The target was an RsaL-like HTH domain-containing protein from Rhodocyclales.

Target sequence: MAAPKLIFSSADEIKAFRHKHGMNQSQFWGRVGVTQSGGSRYESERNIPVPVQLLLHIAYAPAERANRLVDYLRKWKTEAKSGA

Starting binder: SISLRRYLRVQDKVLSLLAAGKPVILTKSEAMDALRFWASDDYEEEKRKAKNRKEAPLFAAVTQDVLLAVIDYMMRERAREARRGRGGRGANQ

A model of the two together, with the target as the first chain:
Amino acid sequence: MAAPKLIFSSADEIKAFRHKHGMNQSQFWGRVGVTQSGGSRYESERNIPVPVQLLLHIAYAPAERANRLVDYLRKWKTEAKSGA
Amino acid sequence: SISLRRYLRVQDKVLSLLAAGKPVILTKSEAMDALRFWASDDYEEEKRKAKNRKEAPLFAAVTQDVLLAVIDYMMRERAREARRGRGGRGANQ
Repeated sequence: MAAPKLIFSSADEIKAFRHKHGMNQSQFWGRVGVTQSGGSRYESERNIPVPVQLLLHIAYAPAERANRLVDYLRKWKTEAKSGA
Repeated sequence: SISLRRYLRVQDKVLSLLAAGKPVILTKSEAMDALRFWASDDYEEEKRKAKNRKEAPLFAAVTQDVLLAVIDYMMRERAREARRGRGGRGANQ
């Protein structure tokens, strides 16, 4: 099974999503435990760490896509073969 | 560093529960401690150190277990929020 595509691949996609849904930074980033100031840095200057990217997907992707990522990560762990 | 120490405490809990064959259930505070660490400069520094040593960062071997525990926390929160929206007809105010 190939790794699922994440809902956000760039800061620009995050900003567009946040604005489309009428969310300020505190509202958007708070769902993944990131402060407003931490979120501002991710949207402007700082790369988003992979764990944070995965958790954004879990928080904001449609349920079917979120479940696929969870299934992928659990299969990878239980099979011990994925290495990634 | 404070964020690393808090993360390691969460990691220790996750490892202890797994070893005991018990459900890995994090509180909100514990899930946020892990999220704060992954969003911190301390995490970036630990990744850099591990790369320079050609391996095994302090948290690499069990990072996936902690990540799955935080994901489980978030999926429970999504489910709880969905129940409030669905089951809250009498609370439409």

All structures, and every verdict on whether an edit strengthened, weakened or maintained binding, were computed rather than measured.

The first variant was E44->I/D65->Y/L67->F. The binder's E44 had only grazed target R46 and P49, while in helix 4, D65 had formed a salt bridge with target K77 and L67 had rested against target P51 and L55. In silico, this variant underperformed the starting design by a wide margin. No reliable bound structure emerged, so contacts could not explain the result, although losing a charge pair and adding bulky rings were plausible causes.

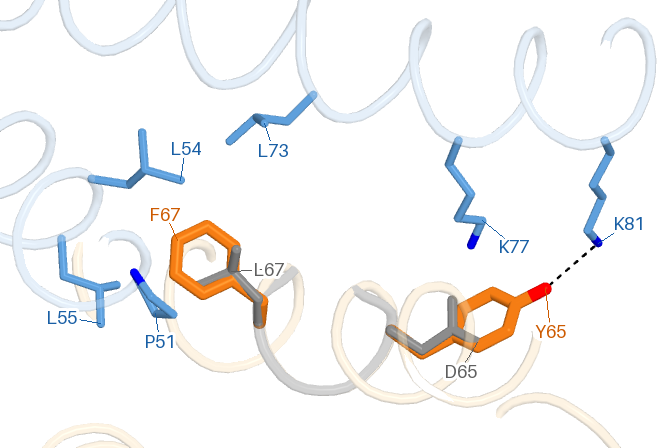
L67->F and D65->Y near target P51, L55 and K77, with old side chains in gray, new ones in orange and target residues in blue. These views use one predicted model apiece and draw its polar contacts as dashes; the text counts only contacts that most of the models share.

D65->G removed the side chain that paired with target K77, with no other edit. It underperformed in silico, and the start remained the working design. Glycine hardly reached the lysine, and a salt bridge between binder E81 and target R31 also disappeared. The lost charge probably mattered, as may glycine's tendency to loosen a helix.

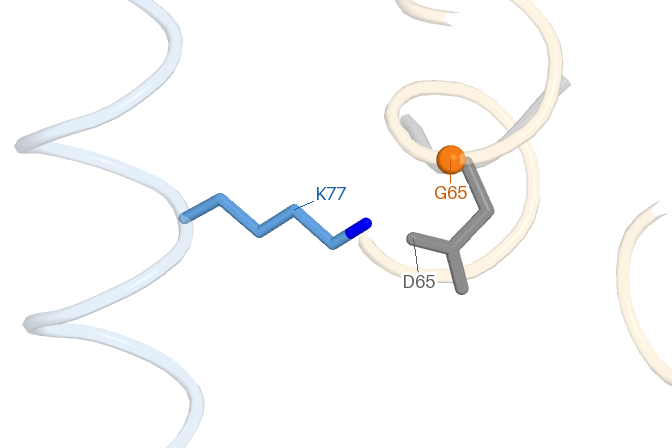
D65->G beside target K77.

Q64->L replaced a helix 4 glutamine that lay against target W76. The variant outperformed the start in silico and became the working design. Leucine touched both W76 and K77 of the target, and binder M74 gained contact with target I58. A nonpolar side chain likely suited the tryptophan ring and the hydrocarbon stem of the lysine better than an amide did.

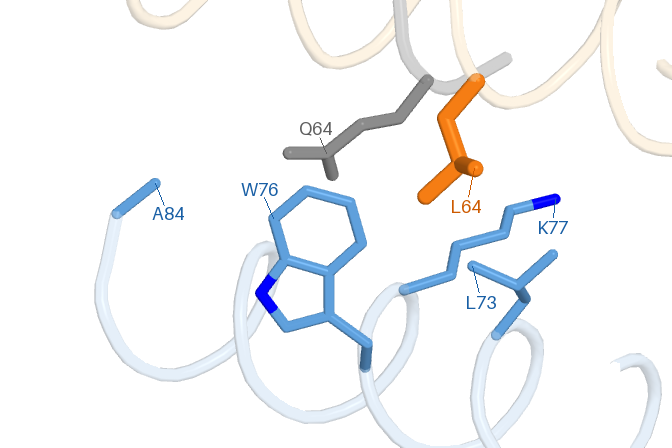
Q64->L among target L73, W76 and K77.

Farther along that helix came M74->L/R78->E. M74 had covered target L55, I58 and A59, and R78 had hydrogen-bonded to the backbone of target I58 and A61. The pair underperformed heavily in silico. Leucine retained only target L55, glutamate found no lasting partner, and binder M75 lost target I58 and A66. Leucine's shorter reach and glutamate's inability to donate hydrogen bonds to backbone carbonyls could each have contributed.

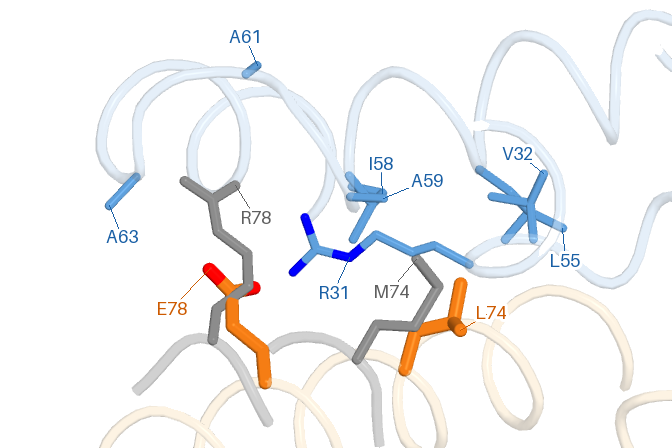
M74->L and R78->E with target L55, I58, A59 and A61.

In A39->E/R84->E, the helix 2 alanine had only brushed target V34, Y42, R46 and V52, and the arginine had made no persistent contact. This variant outperformed the working design in silico, and both edits were carried forward. E39 hydrogen-bonded to target Y42 and, through its backbone, to target R46, while E84 stayed unengaged. Binder L35 also shifted from target V32 and L55 to G33 and V34. The new hydrogen bonds offered a possible reason, but neither edit was tested alone.

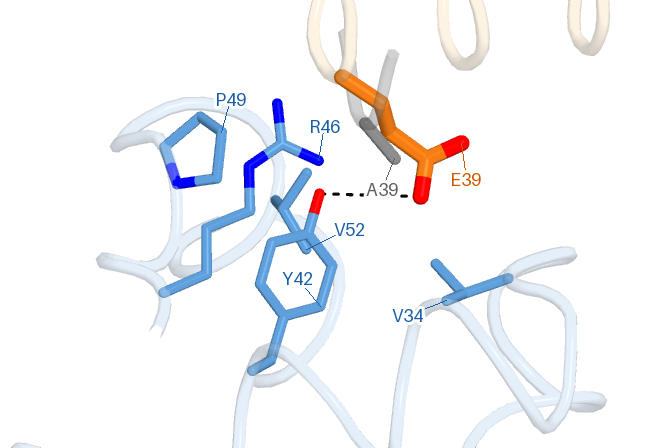
A39->E near target V34, Y42 and R46.

D65->E/I71->V lengthened an acid that now bridged target K77 and K81 and shortened an isoleucine seated on target I58. The result underperformed in silico. E65 kept the bridge to target K77 but not K81, and V71 still met target I58. Altered charge geometry or thinner hydrophobic packing might have been responsible.

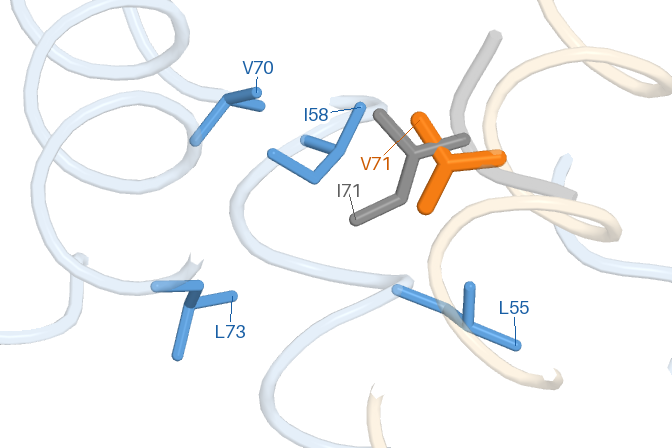
I71->V with target L55, I58, V70 and L73.

P57->G/A61->S altered a proline that skimmed target A80 and an alanine that leaned on target K81. In silico, it matched the working design, roughly, and was not adopted. G57 had no stable contact, S61 lightly touched target W76 and K81, and binder D65 lost its bridge to that lysine. Contacts with target K81 therefore seemed dispensable.

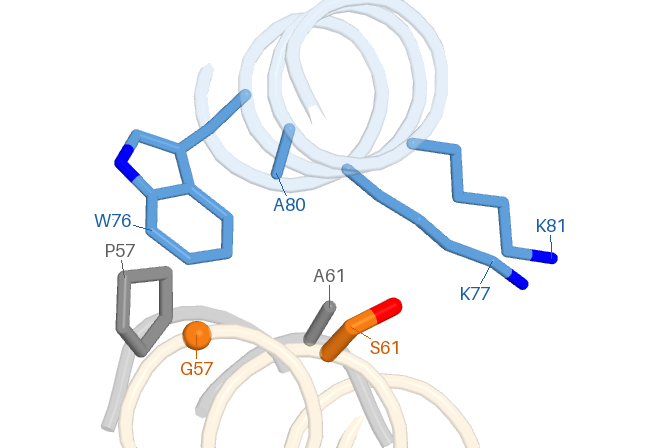
P57->G and A61->S near target W76, A80 and K81.

L35->F put a ring in helix 2, where leucine had lain against target G33 and V34. It underperformed the working design in silico. Phenylalanine reached target V32, G33 and L55, while binder R36 lost its hydrogen bond to the backbone of target G33. The rigid ring may have fitted awkwardly beside this loop, though the contacts alone did not settle the cause.

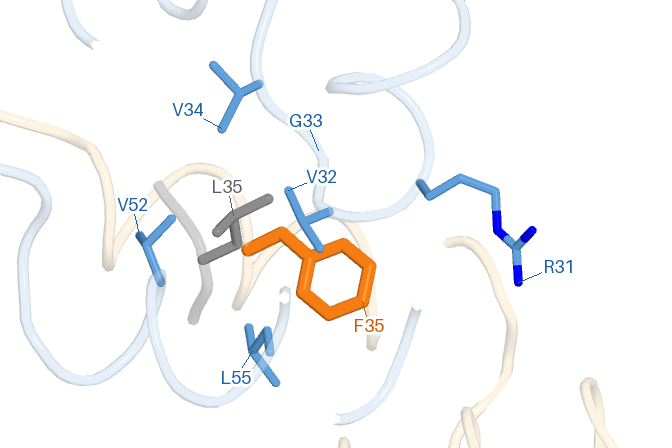
L35->F beside target V32, G33, V34 and L55.

L35->T/R78->D changed the same leucine along with an arginine that, in the working design, sat near the like charge of target R31. The variant greatly underperformed in silico. D78 did form a salt bridge with target R31, but T35 scarcely reached target V32, G33 and L55, and binder L67 lost target P51. Turning a repulsion into an attraction apparently could not offset the other changes, perhaps including the poor helix-forming tendency of both new residues.

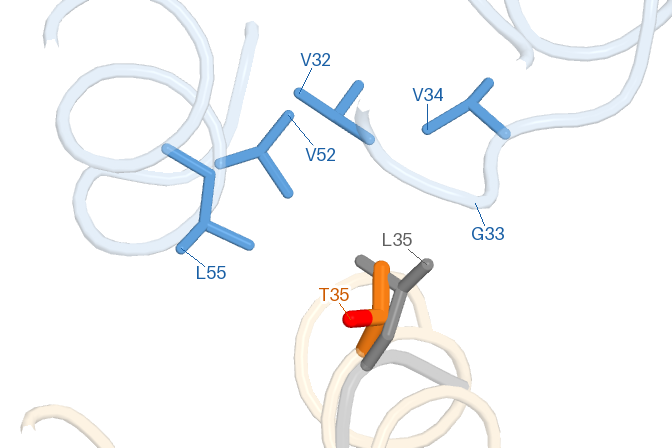
L35->T with target V32, G33 and L55.

L35->M/E39->A/A61->S edited the leucine on target G33 and V34, the glutamate bonded to target Y42 and R46, and the alanine on target K81. It performed about level with the working design in silico and was not kept. M35 met target V32, G33 and L55, A39 lost the hydrogen bonds, and S61 had no consistent partner. Added packing, including binder Y43 on target P49, may have balanced the losses. Methionine touched the same residues as phenylalanine had, hinting that flexibility mattered here.

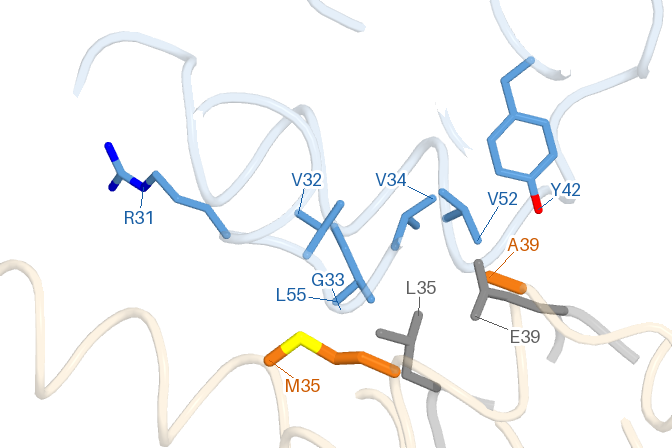
L35->M and E39->A near target V32, G33, Y42 and L55.

Next was L35->K/L64->Q/D65->L. L35 had contacted target G33 and V34, L64 had nestled among target L73, W76 and K77, and D65 had paired with target K77 and K81. In silico, the combination underperformed severely. The binder could not be placed with confidence. Putting polar groups at hydrophobic sites while removing an acid beside lysines probably mismatched the target's surface.

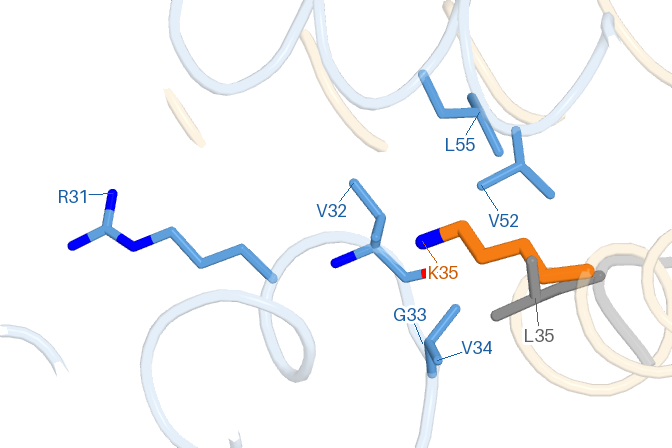
L35->K near target V32, V34 and L55.

A60->L/L68->R replaced an alanine touching target W76 and a leucine set against target L73 and R74. It underperformed by a large margin in silico. L60 only grazed the tryptophan, and R68 kept target R74 but lost L73. Arginine likely brought unwelcome positive charge near target R74 and K77, although the share due to position 60 was unknown.

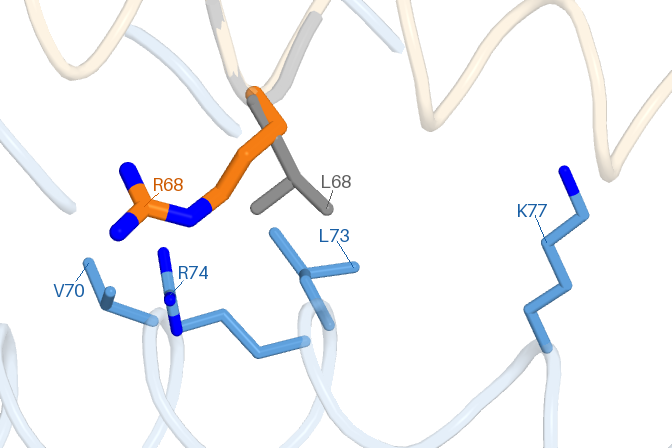
L68->R among target V70, L73, R74 and K77.

In V70->M/I71->R/R78->W, the binder's V70 had rested on target L55, its I71 on target I58, and its R78 near target R31. The working design far outperformed this variant in silico. The binder shifted: M70 and R71 kept their partners, and W78 lay against target R31 and A59, hydrogen-bonding to the former's backbone, but binder M32 and R36 let go of target G33. Accommodating a charge beside target I58, or the added bulk, may have displaced it.

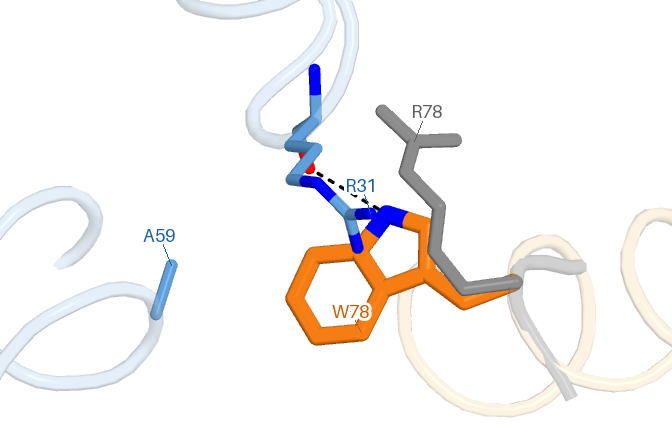
R78->W near target R31 and A59, with the old binder superimposed on the new pose.

W38->N/S40->Y/L68->E changed a tryptophan lying on target P51, a loop serine in faint contact with target R46, and the leucine on target L73 and R74. The variant underperformed drastically in silico. With no dependable model of the complex, the cause stayed uncertain, but polar replacements probably stripped hydrophobic support from helices 2 and 4 at once.

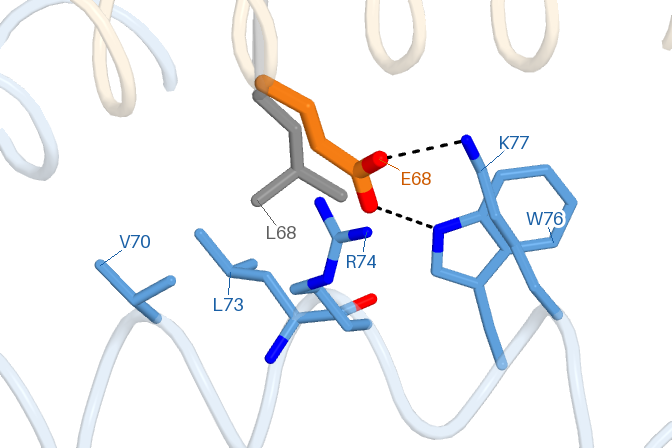
L68->E with target L73, R74 and K77.

L64->F enlarged the leucine lodged among target L73, W76 and K77. This single edit strongly underperformed in silico. Phenylalanine touched the same residues, and the accompanying loss of contacts with target K81 had been tolerated before, so neither explained a drop of this size. Possibly the site accepted a compact, branched side chain more readily than a flat ring.

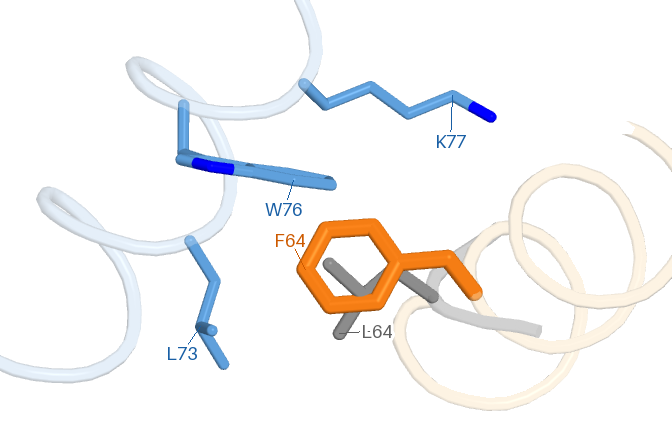
L64->F among target L73, W76 and K77.

D12->S/L35->M/E39->A combined an edit in helix 1, where D12 had no regular target contact, with changes to the leucine on target G33 and V34 and the glutamate bonded to target Y42 and R46. It outperformed the working design in silico and took its place. M35 settled on target V32 and L55, the backbone of A39 hydrogen-bonded to target Y42, and binder R36, Y43 and M75 gained packing against target G33, P49 and A66, respectively. S12 remained unengaged. Helix 2 may have seated better, but the same edits at 35 and 39 had brought no gain alongside A61->S, so the source of the advantage remained unclear.

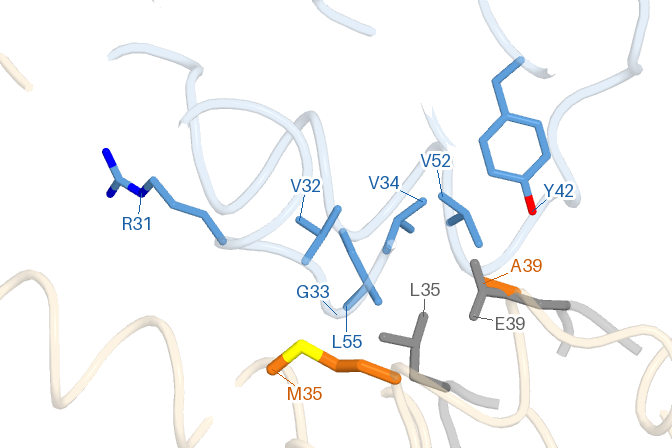
L35->M and E39->A with target V32, V34, Y42 and L55.

A39->W/L64->W placed tryptophans where alanine had bonded to target Y42 and leucine had met target L73, W76 and K77. In silico, it underperformed the new working design by far. W39 spread over target V34, T35 and Y42, W64 kept the leucine's partners, and they hydrogen-bonded to the target backbone at G33 and L73, respectively. Yet binder R36 lost target G33, and binder L67 lost target L54. Crowding was a reasonable inference, consistent with phenylalanine at 64.

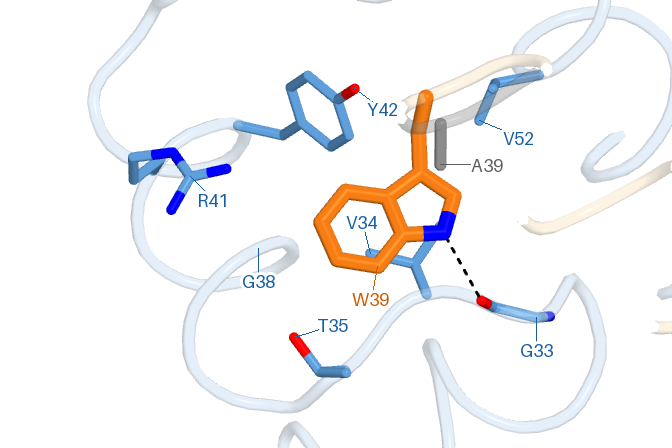
A39->W near target G33, V34, T35 and Y42.

L18->Q/R78->W altered a helix 1 leucine that just reached target K77 and the arginine that was again hydrogen-bonded to the backbone of target I58 and A61. The pair sharply underperformed in silico. Q18 stayed marginal, W78 traded those bonds for contact with target A63, and binder M75 came away from target I58 and A66. Disruption around position 78 seemed likely, though glutamine could also have disturbed the binder's own fold.

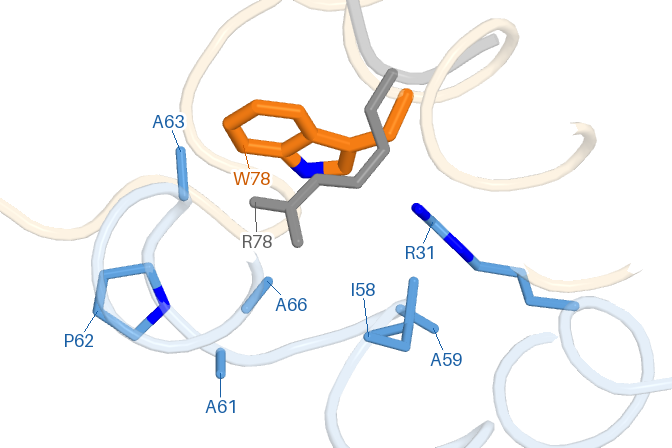
R78->W with target I58, A61, A63 and A66.

V70->L extended a binder valine that now only skimmed target L55. The variant underperformed in silico. Leucine made fuller contact with target L55, but binder M35 lost that residue and binder R36 lost target G33. The longer side chain may have competed with the methionine for the same surface.

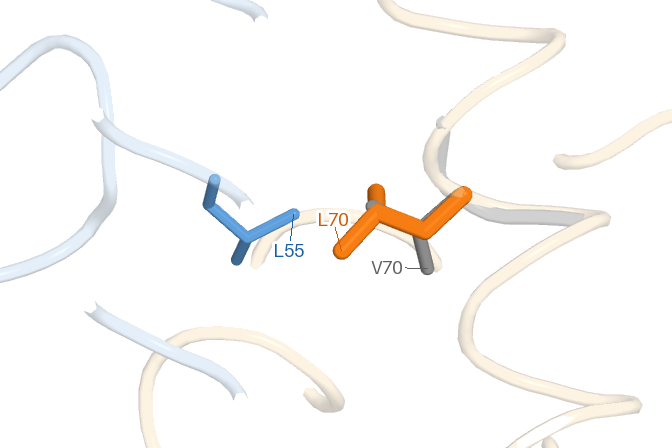
V70->L beside target L55.

The best design overall carried D12->S/L35->M/Q64->L/R84->E, with position 39 back at alanine, and it far outperformed the start in silico.

Final binder: SISLRRYLRVQSKVLSLLAAGKPVILTKSEAMDAMRFWASDDYEEEKRKAKNRKEAPLFAAVTLDVLLAVIDYMMRERAREAREGRGGRGANQ

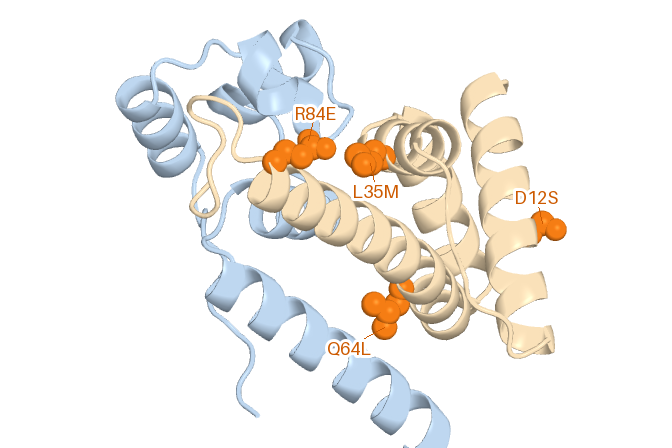
The final complex, with the target in pale blue, the binder in pale orange and side chains that differ from the start as orange spheres.

The predictions favored a hydrophobic binder face built mainly from helices 2 and 4. Leucine at 64, against target L73, W76 and K77, had the clearest support, outranking both glutamine and phenylalanine in single edits. At 35, the best design placed a flexible methionine on target V32 and L55. Binder W38 and Y43 covered target P51 with aromatic rings, while binder L67, L68, I71, M74 and M75 supplied nonpolar packing around target L55, I58 and L73. Polar contacts bordered this face: binder D41, D65 and D72 paired with target R46, K77 and R74, respectively, and binder R78 donated hydrogen bonds to the target backbone.

The predictions disfavored phenylalanine at binder positions 35 and 64, glycine in place of the acid at 65, and leucine in place of valine at 70. Combined edits also argued, less directly, against charges at 35, 68 or 71, tryptophan at 39 or 64, and replacing W38 or R78. Overall, they favored side chains sized to the available space over bulkier ones that merely touched more of the target.